Replacements in a nanobody against a periplasmic heavy metal sensor

The target, a periplasmic heavy metal sensor from Telmatospirillum: MVRQQFVAATRRMREMRAPPRRRNSVRSILLAVSLGLNLFLAGWEVTQHFGPSPYSKPHPAPETVAEAIANSLPAGDADILRKAFVEKRPALQEAREEYLNELARLRSIITTEPFDRDAFDASMSRMRATRQTERLLFGDTMRDVIPRLSPQGRQAFVAAHMGGRS

The starting nanobody: QVQLQESGGGLVQAGGSLRLSCKASGIIDTIRRMTWYRQAPGKERELVALITRDGITATVDSVKGRFTISRDNVQNTVYLEMNNLKPEDTAVYYCNAVSSADRGDYWGQGTQVTVSS

The two are predicted to dock like this:
């Protein structure tokens, strides 16, 4: 249990540290995009963790987040993004099903007497694992998509989802 | 029940290559996803790459383009092909399988990868 809280905090700090520059141009751009994506995803998880009772309702599916991003892009760019996420849909749906099943188990563990600490710890670990899976699938897809967007699409993405700088 | 056996780790110089294997046995028809994790000394375990039953793959940014995950369905083995290895890749690499049939996931014992500069 403590390890997973530490992992989340360490992941955030690690993603905020820029790696050493090796080249002045292309590497700097790619590192900045990767850092921004990781900060976006970390902020999303923090909102789910610290928002209204995360144990009372599930966090939004990655496909819901992807659709919100697509709606902020020019139409051709939105199509590119949507098609990429359609390819990942079976894996995303599988991870979502695992998360929802584990959430139901967690609710049962919390309300069943006597309280089973080992089952609780295992369920929390499994929930975190399904979140890591969703983050990887989402981030990998975005990493493949962003270079394929038009210059205008990339500017719209940054403006809408990375703090409004363009 | 599922049993996982990793192999293929070792000592290699920076820039070199290794191929890790994870052989699955037991009731493997219910495996939905297999994942490679790694844990460096003093660090938390981190996800590296995954492959789903349908063949969808994903890898983390730090290894994209250098590591490739693949599967041999005849031998029930998942591979992690690691190229252009760096000292930062030094870790124990763990194979993980997620089953559709139960709450648990399954872990191998881990295989050490050491990359010297």
């Amino acid at each position: 249990m403590v390890r997973q809280q530490f992992v989340a905090a360490t992941r955030r700090m690690r993603e905020m540290r820029a790696p050493p520059r090796r080249r002045n141009s292309v590497r700097s751009i790619l590192l900045a995009v990767s850092l921004g994506l990781n900060l976006f995803l970390a902020g999303w998880e923090v909102t789910q963790h610290f928002g209204p009772s995360p144990y009372s309702k599930p966090h939004p599916a990655p496909e819901t987040v992807a659709e919100a991003i697509a709606n902020s892009l020019p139409a051709g760019d939105a199509d590119i993004l949507r098609k990429a996420f359609v390819e990942k849909r079976p894996a995303l749906q599988e991870a979502r099903e695992e998360y929802l099943n584990e959430l139901a188990r967690l609710r049962s563990i919390i309300t069943t007497e006597p309280f089973d600490r080992d089952a609780f710890d295992a369920s929390m670990s499994r929930m975190r694992a399904t979140r890591q899976t969703e983050r990887l699938l989402f981030g990998d897809t975005m990493r493949d998509v962003i270079p394929r967007l038009s210059p205008q699409g990339r500017q719209a993405f940054v403006a809408a989802h990375m703090g409004g700088r363009s | 029940q599922v049993q996982l056996q990793e192999s293929g780790g070792g000592l290699v110089q920076a820039g070199g290559s290794l191929r890790l294997s994870c052989k699955a046995s037991g009731i493997i028809d219910t495996i939905r996803r297999m994942t490679w994790y790694r844990q460096a000394p003093g660090k938390e375990r981190e996800l590296v790459a995954l492959i789903t039953r349908d063949g969808i793959t994903a890898t983390v940014d730090s290894v994209k383009g250098r590591f490739t995950i693949s599967r041999d369905n005849v031998q029930n083995t998942v591979y992690l092909e690691m190229n252009n290895l760096k000292p930062e890749d030094t870790a124990v690499y763990y194979c993980n399988a997620v089953s559709s049939a139960d709450r648990g996931d399954y872990w191998g014992q881990g295989t050490q990868v050491t990359v010297s500069s």

No experiment was done; all structures and effects on binding came from computation. Residues are numbered sequentially along each chain, not by an antibody scheme.

The site was helical. On the target, acidic E94, E97 and E98 lay between a patch formed by K88, P90 and A91 and the basic R105, while hydrophobic L136 and L137 lay near D140 and R143. The binder met the glutamates with CDR1, and the patch and leucines with CDR2 and its framework.

Round 1. D54E/T57L/A58Q changed the binder's CDR2, where D54 grazed target P90, T57 made a backbone hydrogen bond to K88, and A58 lay against L136 and D140. The predicted interaction was far weaker than that of the starting design. No reliable pose emerged. Glutamine may have crowded the space that alanine filled, but any of the three could have been responsible.

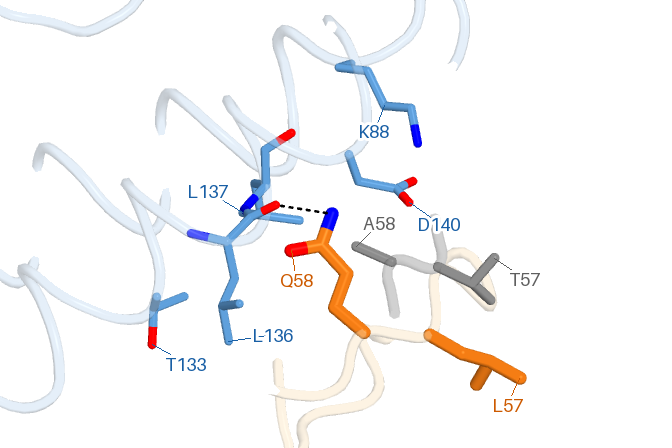
A58Q and T57L near target K88, L136 and D140, with old side chains gray, new ones orange and target residues blue. Each close-up shows one of several predicted models, with close polar atoms joined by dashes; the description keeps to bonds found in a majority of the models.

Round 2. S100G/A101P altered two binder CDR3 residues without lasting target contacts. With these in place, predicted binding rose, and the variant became the running best. Neither new residue made steady contact, though binder K64 was no longer close to the like-charged target R143. Glycine and proline may have favored a useful turn in the loop, but the contacts offered little explanation.

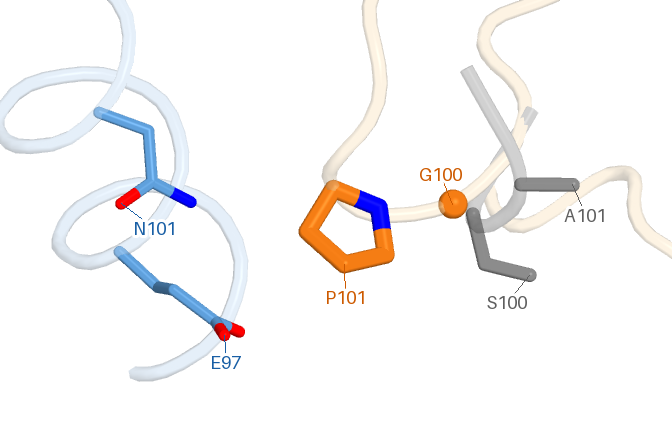
S100G and A101P, shown with target E97 and N101.

Round 3. R32H/A58N replaced binder R32, which rested on target E94 and paired with E97, and A58, which sat against L136 and D140. The computed change in binding was a large decrease. The variant had no dependable pose. Histidine lacks arginine's reach and steady charge, and asparagine put a polar group beside a leucine, so either could have hurt.

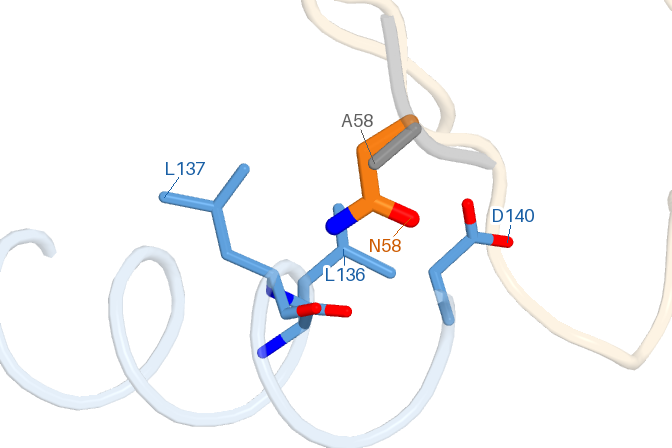
A58N, shown with target L136, L137 and D140.

Round 4. In D29S/V98I/G104D, binder D29 and G104 had no steady partners, and V98 only brushed target E98. The variant was predicted to bind more tightly than the running best and took its place. I98 packed against E98, and D104 formed a salt bridge with target R105. Binder D102 gained a backbone hydrogen bond to N101 and binder R103 paired with E94, although the bridges from R32 to E97 and K64 to D144 disappeared, and K64 again approached R143. Better packing and charge matching along CDR3 probably outweighed those costs.

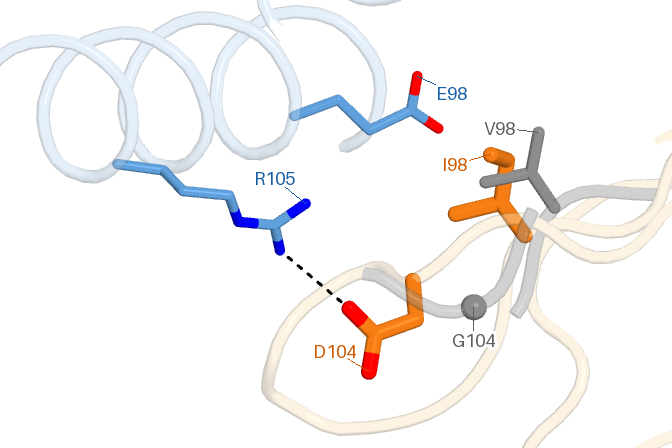
V98I and G104D, shown with target E98 and R105.

Round 5. R32K/R33Y changed both CDR1 arginines: R32 was paired with target E94, while R33 paired with E98 and leaned on T133. The modelled interaction lost much strength against the running best. No convincing pose was found. Tyrosine removed a positive charge facing the glutamates and lysine offered fewer hydrogen bonds than arginine, so both were plausible causes.

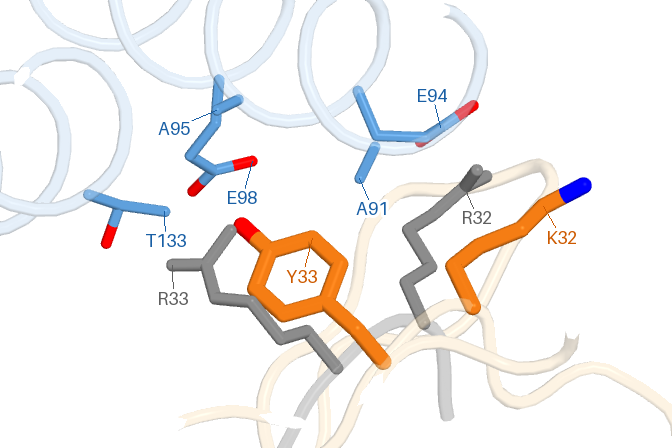
R32K and R33Y, shown with target E94, E98 and T133.

Round 6. I56L replaced the binder isoleucine that covered target K88, P90 and A91. With leucine in place, predicted binding fell. L56 held only K88, and packing was also lost between binder T52 and A91 and between binder R33 and T133. The two side chains are equally large and similarly hydrophobic, so isoleucine's branch near the backbone probably fitted this patch better.

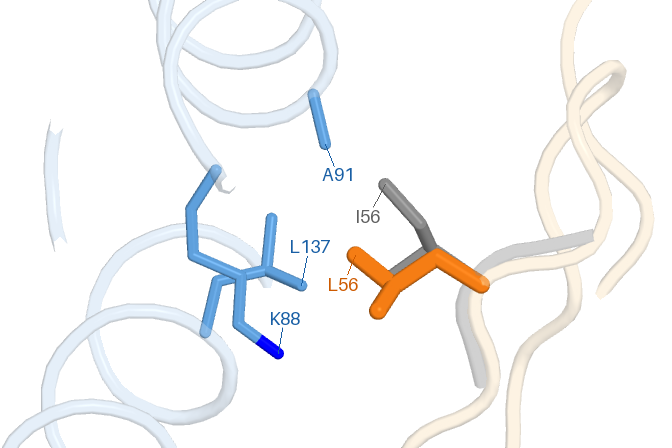
I56L, shown with target K88, A91 and L137.

Round 7. R32K/L50I/R103S involved binder R32, paired with target E94; L50, resting on L136; and R103, which bridged to E94 and lay along E97, E98 and N101. The predicted effect was a large drop in binding. K32 still touched E94 but made no salt bridge, I50 switched to L137, and S103 merely grazed E98. Losing both bridges to E94 seemed the likeliest cause, though no replacement was tested alone.

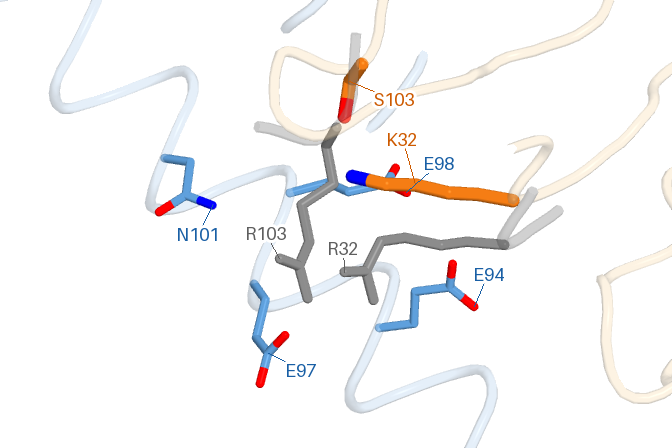
R32K and R103S, shown with target E94, E97, E98 and N101.

Round 8. T52S removed a methyl group from a binder residue that packed against target A91. This variant was expected to bind more tightly, and it became the running best. S52 made only light contact with A91, so added packing did not explain the gain. A smaller side chain may have let CDR2 settle more comfortably.

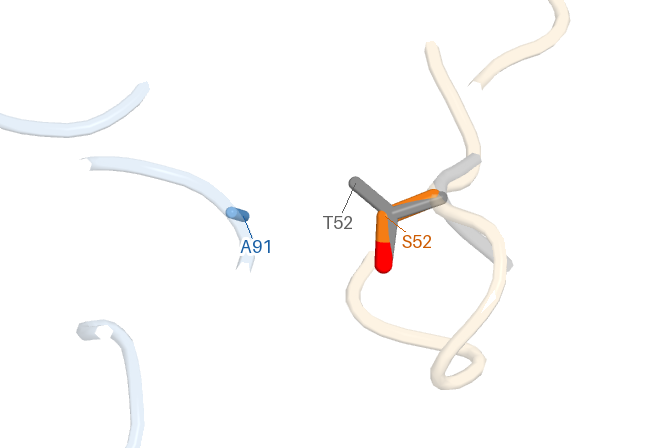
T52S, shown with target A91.

Round 9. D105I replaced a binder aspartate that lay against target R126 and formed a salt bridge with it. The predicted interaction was weaker than that of the running best. Isoleucine kept the packing but could not pair with the charge. Binder D104 also lost its bridge to target R105, and D102 its hydrogen bond to N101, suggesting that D105 helped anchor the whole loop.

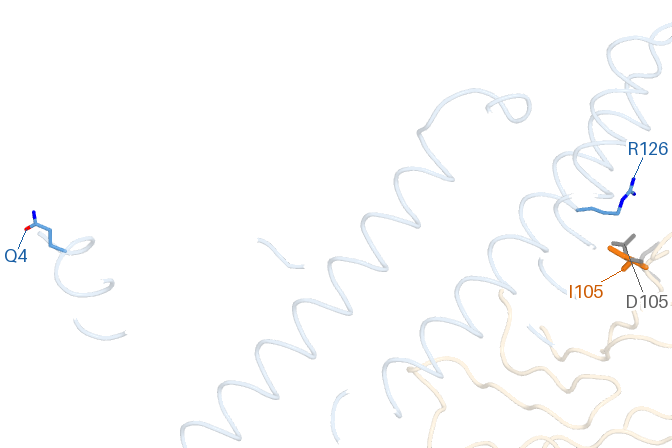
D105I, shown with target Q4 and R126.

Round 10. I56D put an acid in place of the binder isoleucine lying on target K88, P90 and A91. With aspartate there, computed binding fell. D56 only skimmed E87, K88 and A91, and formed no salt bridge with the lysine. As with leucine, coverage of the patch shrank, which suggested that well-shaped nonpolar packing mattered more here than an opposite charge.

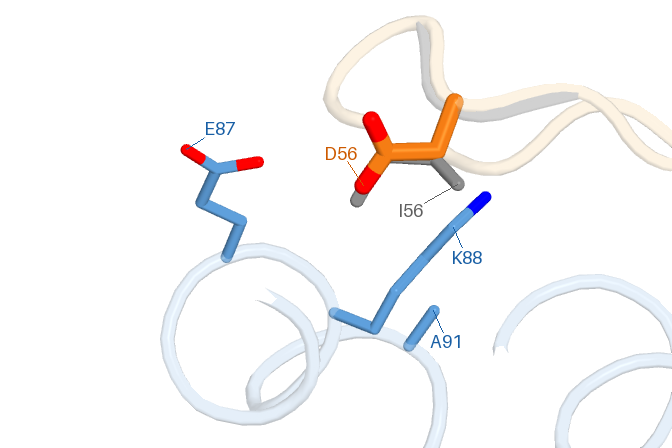
I56D, shown with target E87, K88 and A91.

Round 11. R32N/S52L/D104N changed binder R32, paired with target E94; S52, in light contact with A91; and D104, paired with R105. The modelled change in binding was a steep decrease. No trustworthy pose was obtained. The asparagines removed charges on both sides of the site's glutamates and leucine added bulk near A91, but their effects could not be separated.

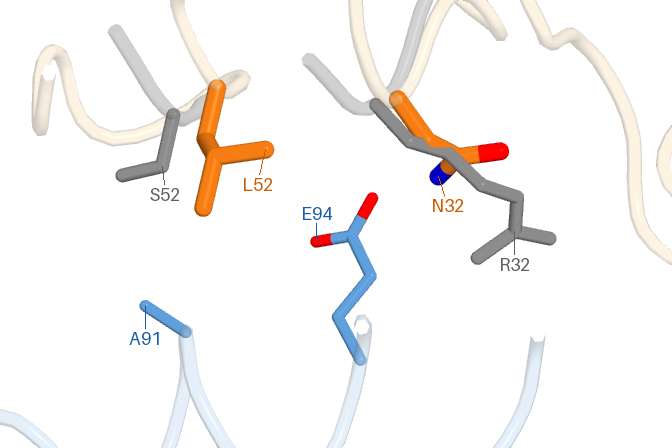
R32N and S52L, shown with target A91 and E94.

Round 12. R32W replaced just the binder arginine that rested on and paired with target E94. The variant was predicted to bind less tightly than the running best. Tryptophan packed against E94 and E97, but without a charge. Binder R53 took up a bridge to E94 while R103 lost its own, binder D54 came near that same acid, and CDR3 gave up contacts at I98 and D102. A broad ring apparently could not make up for arginine's charge pairing.

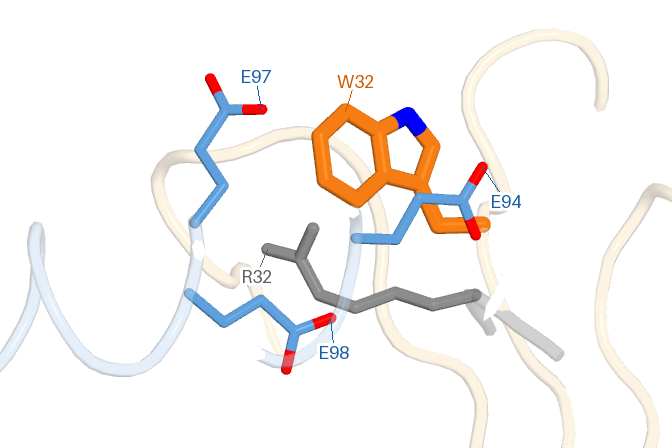
R32W, shown with target E94, E97 and E98.

Round 13. In T57V/I98F/D105K, binder T57 lightly touched target K88 and D140, I98 lay on E98, and D105 paired with R126. The computed interaction was far weaker than that of the running best. V57 and F98 kept the same partners, but K105 left R126 for a bridge to E98. Binder R32 lost its bridge to E94, and D102 its backbone hydrogen bonds. Charge reversal beside R126 was a likely contributor, in keeping with round 9.

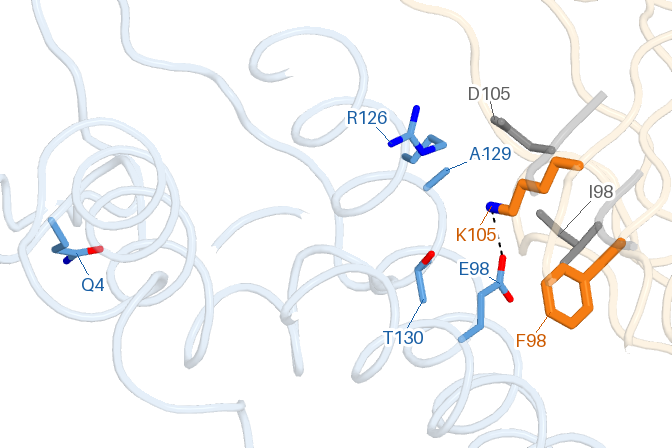
D105K and I98F, shown with target E98 and R126.

Round 14. I56L/T59V/I98F changed binder I56, on target K88, P90 and A91; T59, brushing L136, D140 and R143; and I98, on E98. With these in place, predicted binding fell sharply. L56 again held only K88, V59 no longer reached R143, and F98 stayed on E98. Despite some new packing elsewhere, binder D102 lost its hydrogen bonds and R103 its bridge to E94. Leucine had already been costly alone, and the bulky phenylalanine may have further disturbed CDR3.

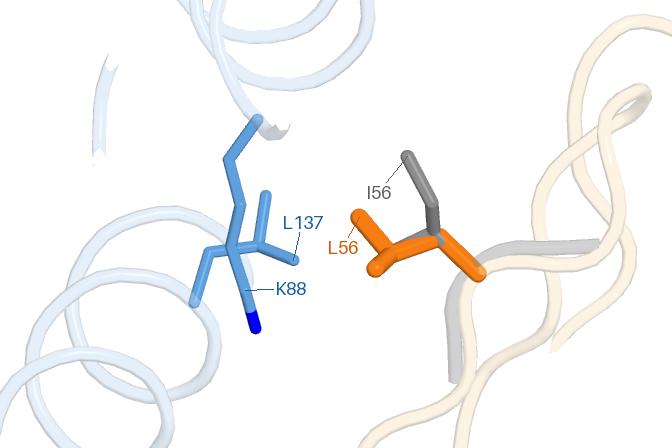
I56L, shown with target K88 and L137.

Round 15. A58H/Y106W enlarged binder A58, tucked against target L136 and D140, and Y106, which had no steady partner. The predicted result was a large decrease in binding. The variant found no reliable pose. Glutamine, asparagine and histidine at position 58 had each accompanied this result, suggesting limited room there, although each came with other replacements.

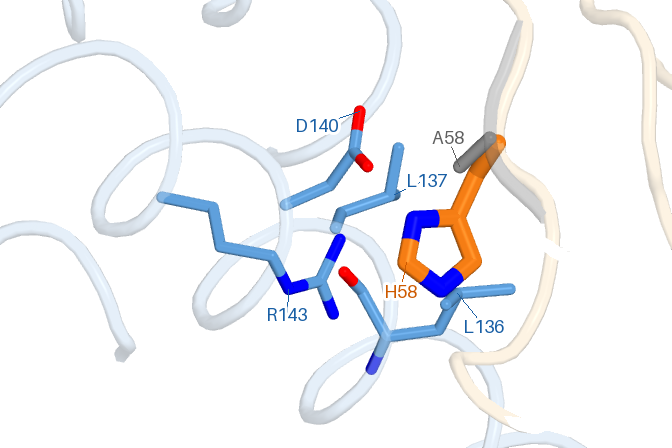
A58H, shown with target L136, D140 and R143.

Round 16. S52T/D104G restored two original binder residues, replacing S52, which grazed target A91, and D104, which paired with R105. This variant was expected to bind far less tightly than the running best. The pose shifted, T52 only grazed A91, and G104 made no steady contact. Binder R103 now sat near the like-charged target R105, and the contacts of I98 and D102 were lost. Serine had already outperformed threonine, and removing the aspartate probably unsettled CDR3 as well.

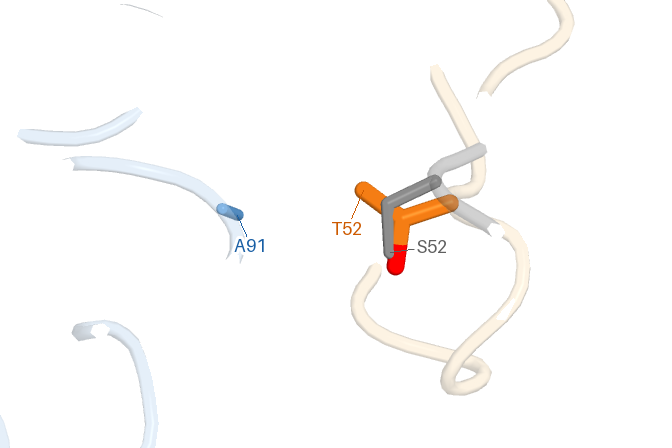
S52T, shown with target A91.

The best design overall came from round 8 and carried D29S/T52S/V98I/S100G/A101P/G104D. It was predicted to bind far better than the start, with moderate confidence in the modelled interface.

Its sequence: QVQLQESGGGLVQAGGSLRLSCKASGIISTIRRMTWYRQAPGKERELVALISRDGITATVDSVKGRFTISRDNVQNTVYLEMNNLKPEDTAVYYCNAISGPDRDDYWGQGTQVTVSS

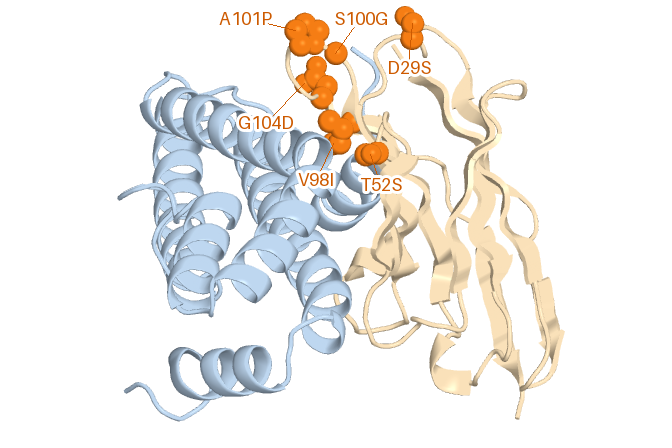
The final complex, with the target pale blue, the binder pale orange and side chains that differ from the start as orange spheres.

The predictions favored a binder that matched this target's charges region by region. Arginines at binder positions 32, 33 and 103 faced target E94, E97 and E98, while aspartates at 104 and 105 answered target R105 and R126. Binder D61 and K64 paired with R143 and D140, and L47, L50 and V60 covered L136, though these five were never varied alone.

Shape counted too. The predictions favored isoleucine at binder position 56 over the K88, P90 and A91 patch, and a small serine at 52. Less certainly, they favored alanine at 58, isoleucine at 98 and the glycine–proline pair at 100 and 101. They argued against removing or reversing the paired charges, putting leucine or aspartate at 56, and, more tentatively, adding bulk at 52 or 58.